# Antibody Fv edits against antibiotic biosynthesis monooxygenase

The target is antibiotic biosynthesis monooxygenase from Alphaproteobacteria.

Target sequence: MIIVTGSVTAKPGSFEALLEASLAHVHRSRTEDGCISHAVRIDSEDPMKLVFFEEWRDMAALQAHFTTPGIAELLAAFREHSCASEKITAYEATKLPPLG

Starting Fv: VH: QVQLQQSGPRLVRPSQTLSLTCAISGDSVTDSFKFWSWIRQSPSRGLEWLGRTDDFEGWLDDYAVSVKSRITVNPDTSRNQFTLQLNSVTPEDTALYYCARLDLSEKNLKFKGMYWGQGTLVTVSS VL: QSALTQPASVSGSPGQSITISCTGTSSDVGNLNHLSWYQQHPDKAPKVLLYEVSKRPSGVSSRFSGSKSGNTASLTISGLQAEDQADYHCSSLIMLARLVFGGGTKLTVL

Predicted starting complex, target first:
């Protein structure tokens, strides 16, 4: 399983546009083969920051995701509406048994 | 036409830093995402992509695992150029180095163009 | 550390057709269409010959064609000419803009 994280911070006045584009991307991504989960959340300590958390079946599924037209739409929104970001990071992961 | 012109030293001693510069001129391609890469070529390894920088404040910067701990690719927009720094070089880093720009369509991420510098042969030896 | 496998060399006579293969995995060739071929003459930078498996940029002869079956892409050169003598590289574009190259193929025209 592949976990992907990253974040973007909106320019002043652009938060709603960035959030709308980010949610559209999340909803499109959830329909893709191999997407286990895909979410975007507002950072509780920085209300202008959107944090992405994604789970993909394998690297092939993530690779296919990066070829979709939806990625182009998201990158265009980031160029127009964001002023800072944290690099996309991928982890190879195994889900542990429940801790309790 | 987009043109890439390389400069930098052709001889570097082991353990030093290899630094190369790529200057960009010409055509203003619109409606593209632009990725500025360094690629090297040797008889033993062929063409080897080393890493890139991007139009997104480094959000999409990516480096080959083989060099990730030693490499930096930096834009210098004030001089319309980008640079390679490869630290702690060994004779295994001897190669023909190319800078390159990959253009992808803003609409669908399909290929729009690939532009190469002229190449710089760098020798790492004592 | 090439992830794509090409024959080291191929040869042919003028007028023949030859095919150069490029084999990878499902993640870099089989399930993707971002595969390109580059022609490189001695002492020159590579030049895009085909992109998206089979598409030709303006100015590239229709003698050059591309195809893909499973995890193997193929470049076919028909009507081989002396000026086709060059190195040929396949490349896949993965993870948005990471390039993976084949080891290269030297074409000799006899």
């Amino acid at each position: 399983m592949i976990i992907v994280t990253g974040s973007v911070t909106a320019k002043p006045g652009s938060f709603e546009a960035l959030l709308e584009a980010s949610l559209a991307h999340v909803h499109r991504s959830r329909t893709e083969d191999g997407c286990i989960s895909h979410a975007v959340r507002i950072d509780s300590e920085d209300p202008m920051k959107l944090v992405f958390f994604e789970e993909w079946r394998d690297m092939a599924a993530l690779q296919a995701h990066f070829t979709t037209p939806g990625i182009a739409e998201l990158l265009a929104a980031f160029r127009e509406h964001s002023c800072a970001s944290e690099k996309i990071t991928a982890y190879e992961a195994t889900k542990l048994p429940p801790l309790g | 036409q987009v043109q890439l012109q390389q400069s930098g030293p052709r001889l570097v001693r082991p353990s030093q830093t290899l630094s190369l510069t790529c200057a960009i001129s010409g055509d203003s391609v619109t409606d593209s995402f632009k990725f500025w890469s360094w690629i090297r070529q040797s008889p033993s390894r062929g063409l080897e992509w080393l890493g890139r920088t991007d139009d997104f404040e480094g959000w999409l910067d990516d480096y080959a695992v083989s060099v990730k701990s030693r490499i930096t690719v930096n834009p210098d927009t004030s001089r319309n150029q980008f640079t390679l720094q490869l630290n702690s070089v060994t004779p295994e880093d001897t190669a023909l180095y190319y800078c390159a720009r990959l253009d992808l369509s803003e609409k669908n991420l399909k290929f729009k163009g690939m532009y190469w510098g002229q190449g710089t042969l760098v020798t790492v030896s004592s | 550390q090439s992830a794509l496998t090409q024959p080291a060399s191929v040869s042919g006579s003028p007028g023949q057709s030859i095919t150069i293969s490029c084999t990878g995995t499902s993640s870099d060739v089989g399930n993707l269409n971002h595969l390109s071929w580059y022609q490189q003459h001695p002492d020159k930078a590579p030049k895009v010959l085909l992109y998206e498996v089979s598409k030709r940029p303006s100015g590239v002869s229709s003698r050059f064609s591309g195809s893909k079956s499973g995890n193997t892409a193929s470049l076919t050169i028909s009507g081989l000419q002396a000026e086709d003598q060059a190195d040929y590289h396949c490349s896949s574009l993965i993870m948005l803009a990471r390039l993976v190259f084949g080891g290269g193929t030297k074409l000799t025209v006899l």

All structures and outcomes here are computed predictions, not measurements, and real binding may differ.

## Trial 1

Problem: H:Glu57 in CDR-H2 has no stable target contact. (H: and L: mark the binder's heavy and light chains, each numbered sequentially; target residues have no prefix.) Is H:E57L worth synthesizing for tighter binding?

Solution: Yes, predicted binding improves, and this becomes the running best. Leucine packs against Ser82, Cys83 and Ala84 and makes a backbone hydrogen bond to Ser85. A nonpolar side chain probably settles against this target strand more easily than a charged one.

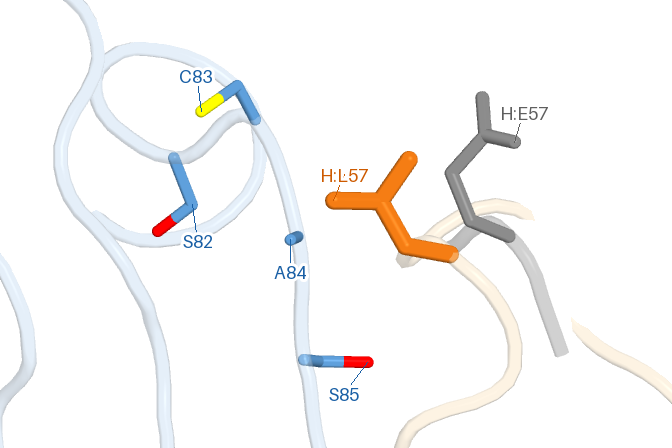
H:E57L beside Ser82, Cys83, Ala84 and Ser85, with the old side chain gray, the new one orange and target residues blue. The close-ups each come from a single predicted structure, whose polar contacts are dashed; the discussion ignores those that don't recur across predictions.

## Trial 2

Problem: L:Met95 in CDR-L3 lies against Met59, Leu62, Gln63 and Phe66 on a target helix. Would L:M95V hurt the binder's grip?

Solution: Yes, it is expected to weaken binding and is dropped. Valine loses Leu62 and Phe66, probably because it is too short to fill this hydrophobic patch.

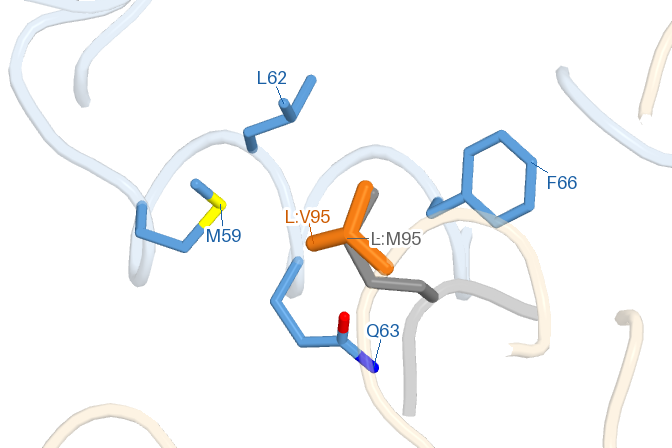
L:M95V beside Met59, Leu62, Gln63 and Phe66.

## Trial 3

Problem: In CDR-L1, L:Ser27 grazes Ala60 and Gln63, while L:Leu32 rests on Gln63. Are L:S27G and L:L32T together likely to strengthen binding?

Solution: No, the prediction is neutral, and neither is kept. Glycine still brushes Gln63 but threonine lets go, suggesting that these contacts contribute little.

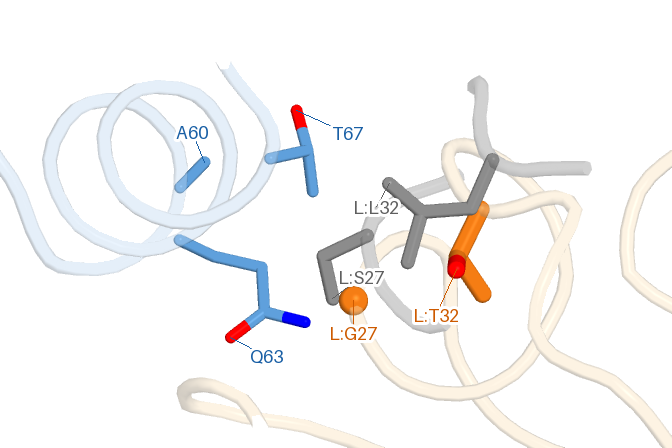
L:S27G and L:L32T near Ala60, Gln63 and Thr67.

## Trial 4

Problem: L:Leu32 touches Gln63. Does L:L32T alone weaken or strengthen binding?

Solution: Neither; modelled binding is steady, and the running best stands. The Gln63 contact again disappears without evident cost, so it seems dispensable.

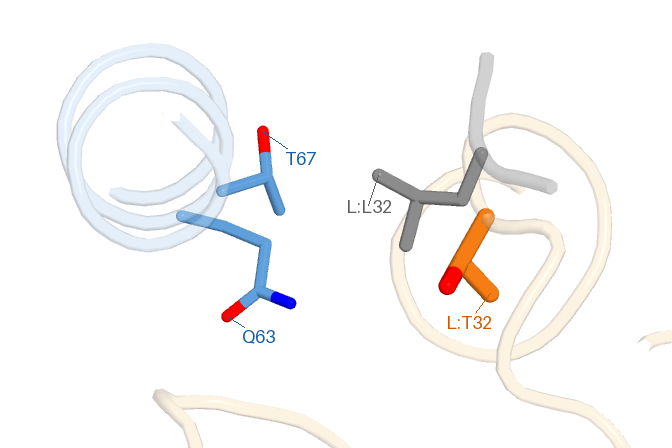
L:L32T near Gln63 and Thr67.

## Trial 5

Problem: In CDR-H2, H:Gly58 skims Ser85 and Lys87, and H:Leu60 packs against Leu75 and Ile88. Does H:G58S with H:L60A favour or disfavour binding?

Solution: The pair strongly disfavours predicted binding and is discarded. Serine only grazes Lys87; alanine loses Leu75 and scarcely reaches Lys87 and Ile88. Lost hydrophobic packing is a plausible cause, though replacing a flexible glycine may also matter.

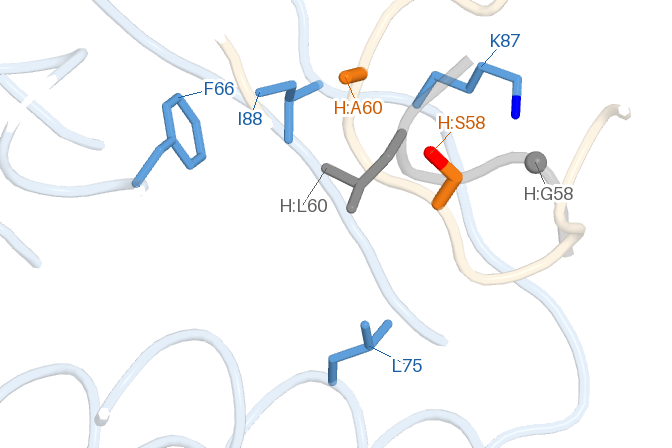
H:G58S and H:L60A with Phe66, Leu75, Lys87 and Ile88.

## Trial 6

Problem: H:Phe33 in CDR-H1 covers Ala72, Leu75, Ala76 and Arg79 along a helix, and L:Met95 meets Met59, Leu62, Gln63 and Phe66. Do H:F33L and L:M95V give a stronger binder than the running best, or a weaker one?

Solution: A far weaker one, as computed, so neither stays. H:Leu33 merely brushes Leu75 and Arg79, and L:Val95 misses Leu62. L:M95V alone costs less, which suggests that losing the broad aromatic ring adds to the damage.

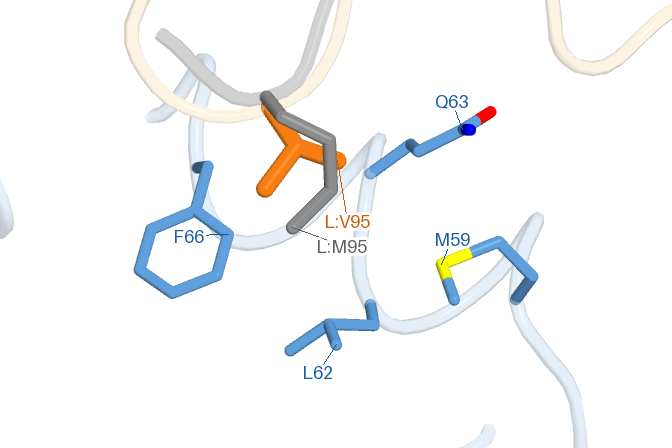
L:M95V with Met59, Leu62, Gln63 and Phe66.

## Trial 7

Problem: H:Leu60 sits against Leu75 and Ile88. Is H:L60E worth making if the goal is tighter binding?

Solution: No, it is predicted to bind far worse, and leucine stays. The variant cannot be placed reliably on the target, so its contacts are unknown. Burying a charge between hydrophobic residues would probably be costly.

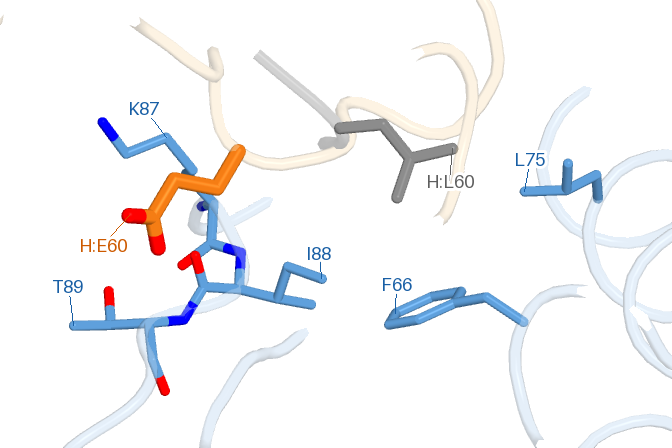
H:L60E overlaid on the earlier design's pose, near Phe66, Leu75, Lys87, Ile88 and Thr89.

## Trial 8

Problem: H:Gly113 in CDR-H3 makes no lasting target contact, while L:Met95 touches Met59, Leu62, Gln63 and Phe66. Would H:G113S with L:M95F loosen the grip?

Solution: No, the predicted grip improves, and both edits join the running best. Phenylalanine keeps methionine's partners and the backbone hydrogen bond to Gln63, while serine stays off the target. The ring may fill the patch better, but its effect is not isolated.

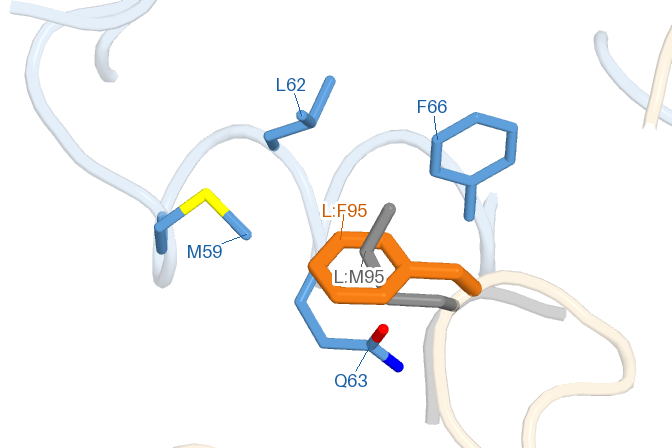
L:M95F beside Met59, Leu62, Gln63 and Phe66.

## Trial 9

Problem: H:Leu57 contacts Ser82, Cys83 and Ala84; nearby H:Trp59 contacts Leu75, Phe78, Ser85 and Ile88. Is H:L57V with H:W59V likely to strengthen binding?

Solution: No, it is computed to be about neutral and is not adopted. H:Val57 adds packing against Ser85, and H:Val59 loses Leu75. The backbone hydrogen bonds to Ser85 and Ile88 survive, perhaps explaining why smaller side chains suffice.

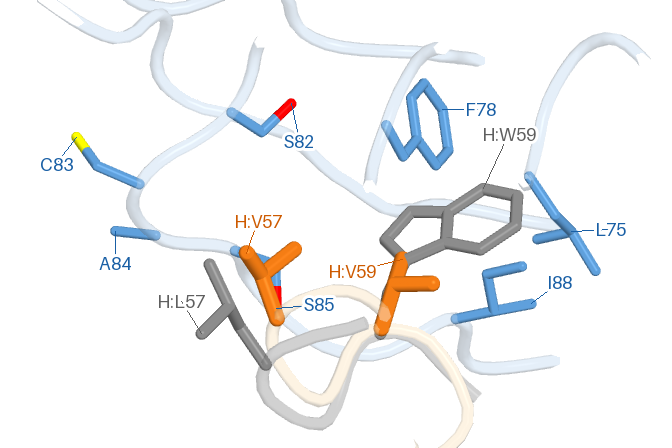
H:L57V and H:W59V with Leu75, Phe78, Ser82 through Ser85, and Ile88.

## Trial 10

Problem: H:Phe56 in CDR-H2 leans on Leu75 and Arg79, and L:Leu96 in CDR-L3 on Phe66. Does H:F56G with L:L96I weaken or strengthen binding?

Solution: It weakens predicted binding and is set aside. Isoleucine keeps Phe66 and adds Ile71, but glycine holds nothing, and H:Leu60 loses Ile88. The missing ring is the likelier cause, though the edits are not tested separately.

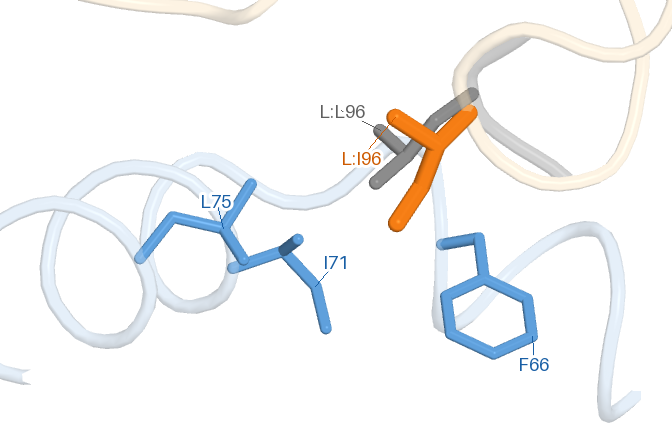
L:L96I near Phe66, Ile71 and Leu75.

## Trial 11

Problem: H:Phe56 packs against Leu75 and Arg79. Does H:F56H favour or disfavour binding?

Solution: It disfavours modelled binding, so phenylalanine remains. Histidine touches Phe78 and Arg79 and hydrogen-bonds to Ser82 and the Phe78 backbone, but gives up Leu75; H:Leu60 again loses Ile88. The polar bonds apparently cannot repay the lost hydrophobic packing.

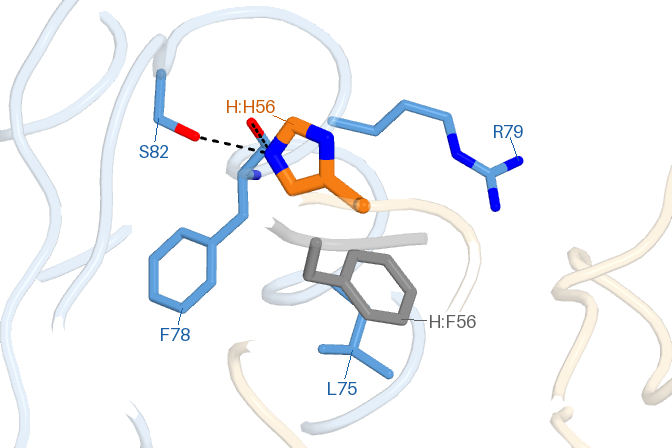
H:F56H with Leu75, Phe78, Arg79 and Ser82.

## Trial 12

Problem: H:Gly58 grazes Ser85 and Lys87, and H:Trp59 lies against Leu75, Phe78, Ser85 and Ile88. Is the variant with H:G58K and H:W59L a stronger or weaker binder than the running best?

Solution: A stronger one, by prediction, and both edits carry forward. Leucine trades Leu75 for Val8 and preserves the backbone hydrogen bonds, while lysine only skims Ser85 and Lys87. Leucine may fit better against the target's strands, but neither edit can take sole credit.

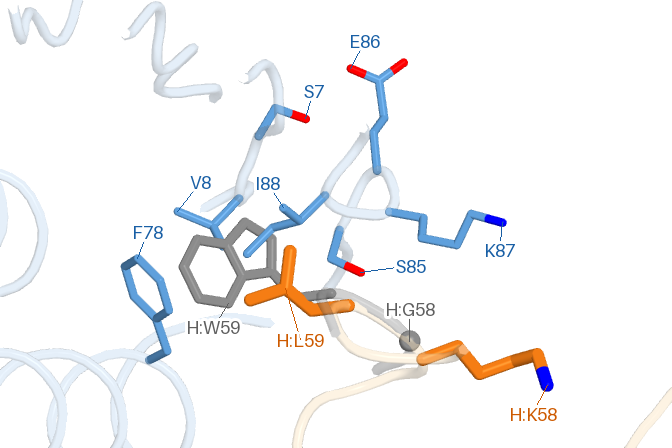
H:G58K and H:W59L near Val8, Phe78, Ser85, Lys87 and Ile88.

## Trial 13

Problem: H:Leu59 touches Val8, Phe78, Ser85 and Ile88, and L:Leu32 touches Gln63. Is H:L59Y with L:L32F worth synthesizing for tighter binding?

Solution: Probably not; predicted binding looks unchanged, and the running best stands. Tyrosine adds Gly6, and phenylalanine adds Ala64 and Thr67. Backbone hydrogen bonds from H:Tyr59 to Ser85 and L:Phe95 to Gln63 are lost while one forms from L:Ser27 to Gln63, so gains and losses may cancel.

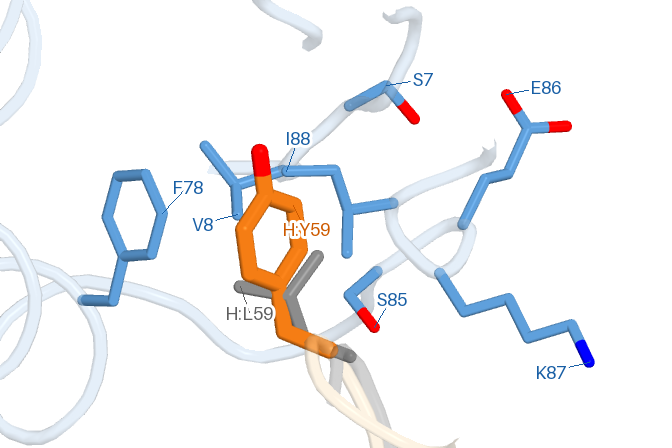
H:L59Y near Val8, Phe78, Ser85 and Ile88.

## Trial 14

Problem: H:Val29 in CDR-H1 has no persistent target contact. Would H:V29D hurt the binder's grip?

Solution: No, binding is expected to hold steady, and the edit is not kept. Aspartate also stays off the target, which probably explains the indifference.

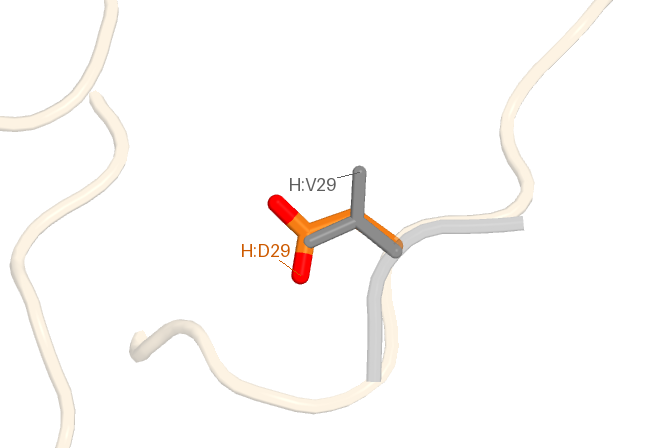
H:V29D, with no target residue close enough to draw.

## Trial 15

Problem: H:Phe56 rests on Leu75 and Arg79, while L:Leu96 now just brushes Phe66, Ile71 and Leu75. Are H:F56L and L:L96W likely to strengthen binding?

Solution: No, the computed effect is neutral, and neither is adopted. Leucine keeps phenylalanine's partners. Tryptophan packs against Phe66, Ile71 and Ile88 and hydrogen-bonds to the Phe66 backbone. Those gains may be offset as H:Phe33 loses Ala72 and H:Leu60 loses Leu75.

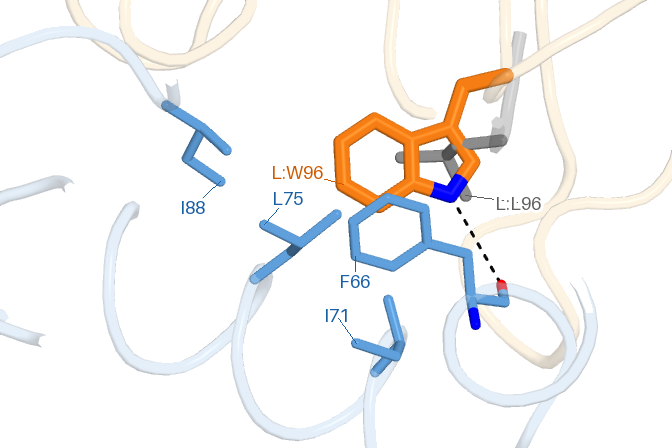
L:L96W with Phe66, Ile71, Leu75 and Ile88.

## Trial 16

Problem: L:Leu32 and CDR-L3's L:Ile94 both press on Gln63. Does L:L32I with L:I94D weaken or strengthen binding?

Solution: It weakens binding in the prediction and is dropped. L:Ile32 disengages, L:Asp94 hardly reaches Gln63, L:Phe95 loses Leu62, and H:Leu59 loses Ser85. Since L:L32T is tolerated, aspartate's charge beside the hydrophobic patch is the likelier, though unproven, cause.

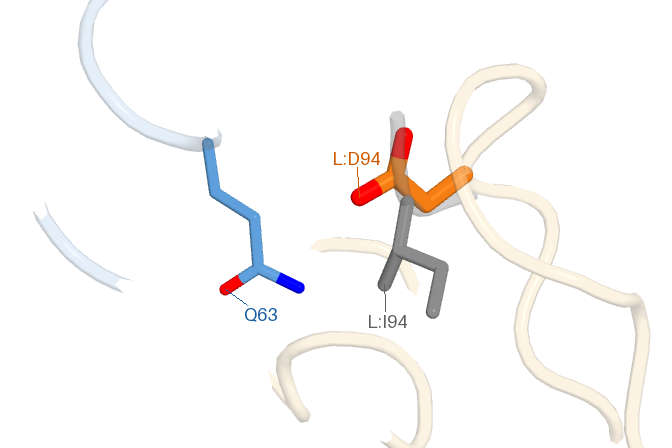
L:I94D beside Gln63.

## What does this target want from a binder?

The overall best design comes from trial 12 and carries H:E57L, H:G58K, H:W59L, H:G113S and L:M95F. Its modelled interface is confident, and it is predicted to bind far better than the start.

Final Fv: VH: QVQLQQSGPRLVRPSQTLSLTCAISGDSVTDSFKFWSWIRQSPSRGLEWLGRTDDFLKLLDDYAVSVKSRITVNPDTSRNQFTLQLNSVTPEDTALYYCARLDLSEKNLKFKSMYWGQGTLVTVSS VL: QSALTQPASVSGSPGQSITISCTGTSSDVGNLNHLSWYQQHPDKAPKVLLYEVSKRPSGVSSRFSGSKSGNTASLTISGLQAEDQADYHCSSLIFLARLVFGGGTKLTVL

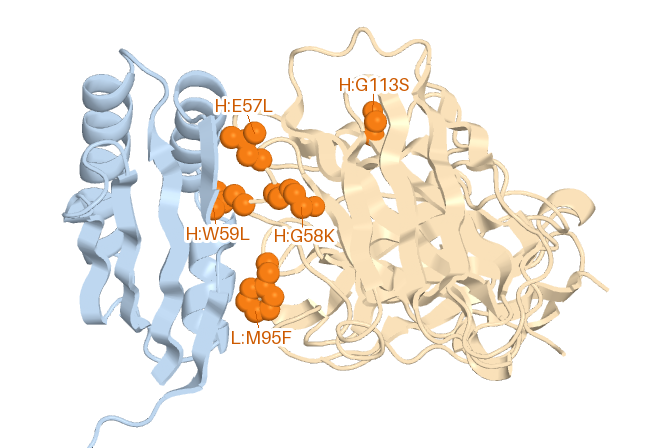
The final complex, with the target pale blue, the binder pale orange and side chains that differ from the start as orange spheres.

The predictions favour hydrophobic cover around Leu75, supplied by an aromatic H:Phe33, a sizeable nonpolar residue such as H:Phe56, and H:Leu60, which also reaches Ile88. Alongside, H:Leu109 meets Ile71 and Ala72, and H:Asp55 and H:Glu106 form salt bridges with Arg79, although no trial tests these three.

Along the target's strands, they favour nonpolar residues such as H:Leu57 and H:Leu59, with backbone hydrogen bonds to Ser85 and Ile88; a large ring seems unnecessary here. The helical patch from Met59 to Phe66 suits a large hydrophobic side chain such as L:Phe95, flanked by L:Ile94.

The predictions argue against shrinking H:Phe33, H:Leu60 or L:Phe95, replacing H:Phe56 with histidine or glycine, and putting acidic residues in place of H:Leu57, H:Leu60 or L:Ile94, though several of these warnings rest on paired edits. Extra contacts alone do not ensure tighter predicted binding.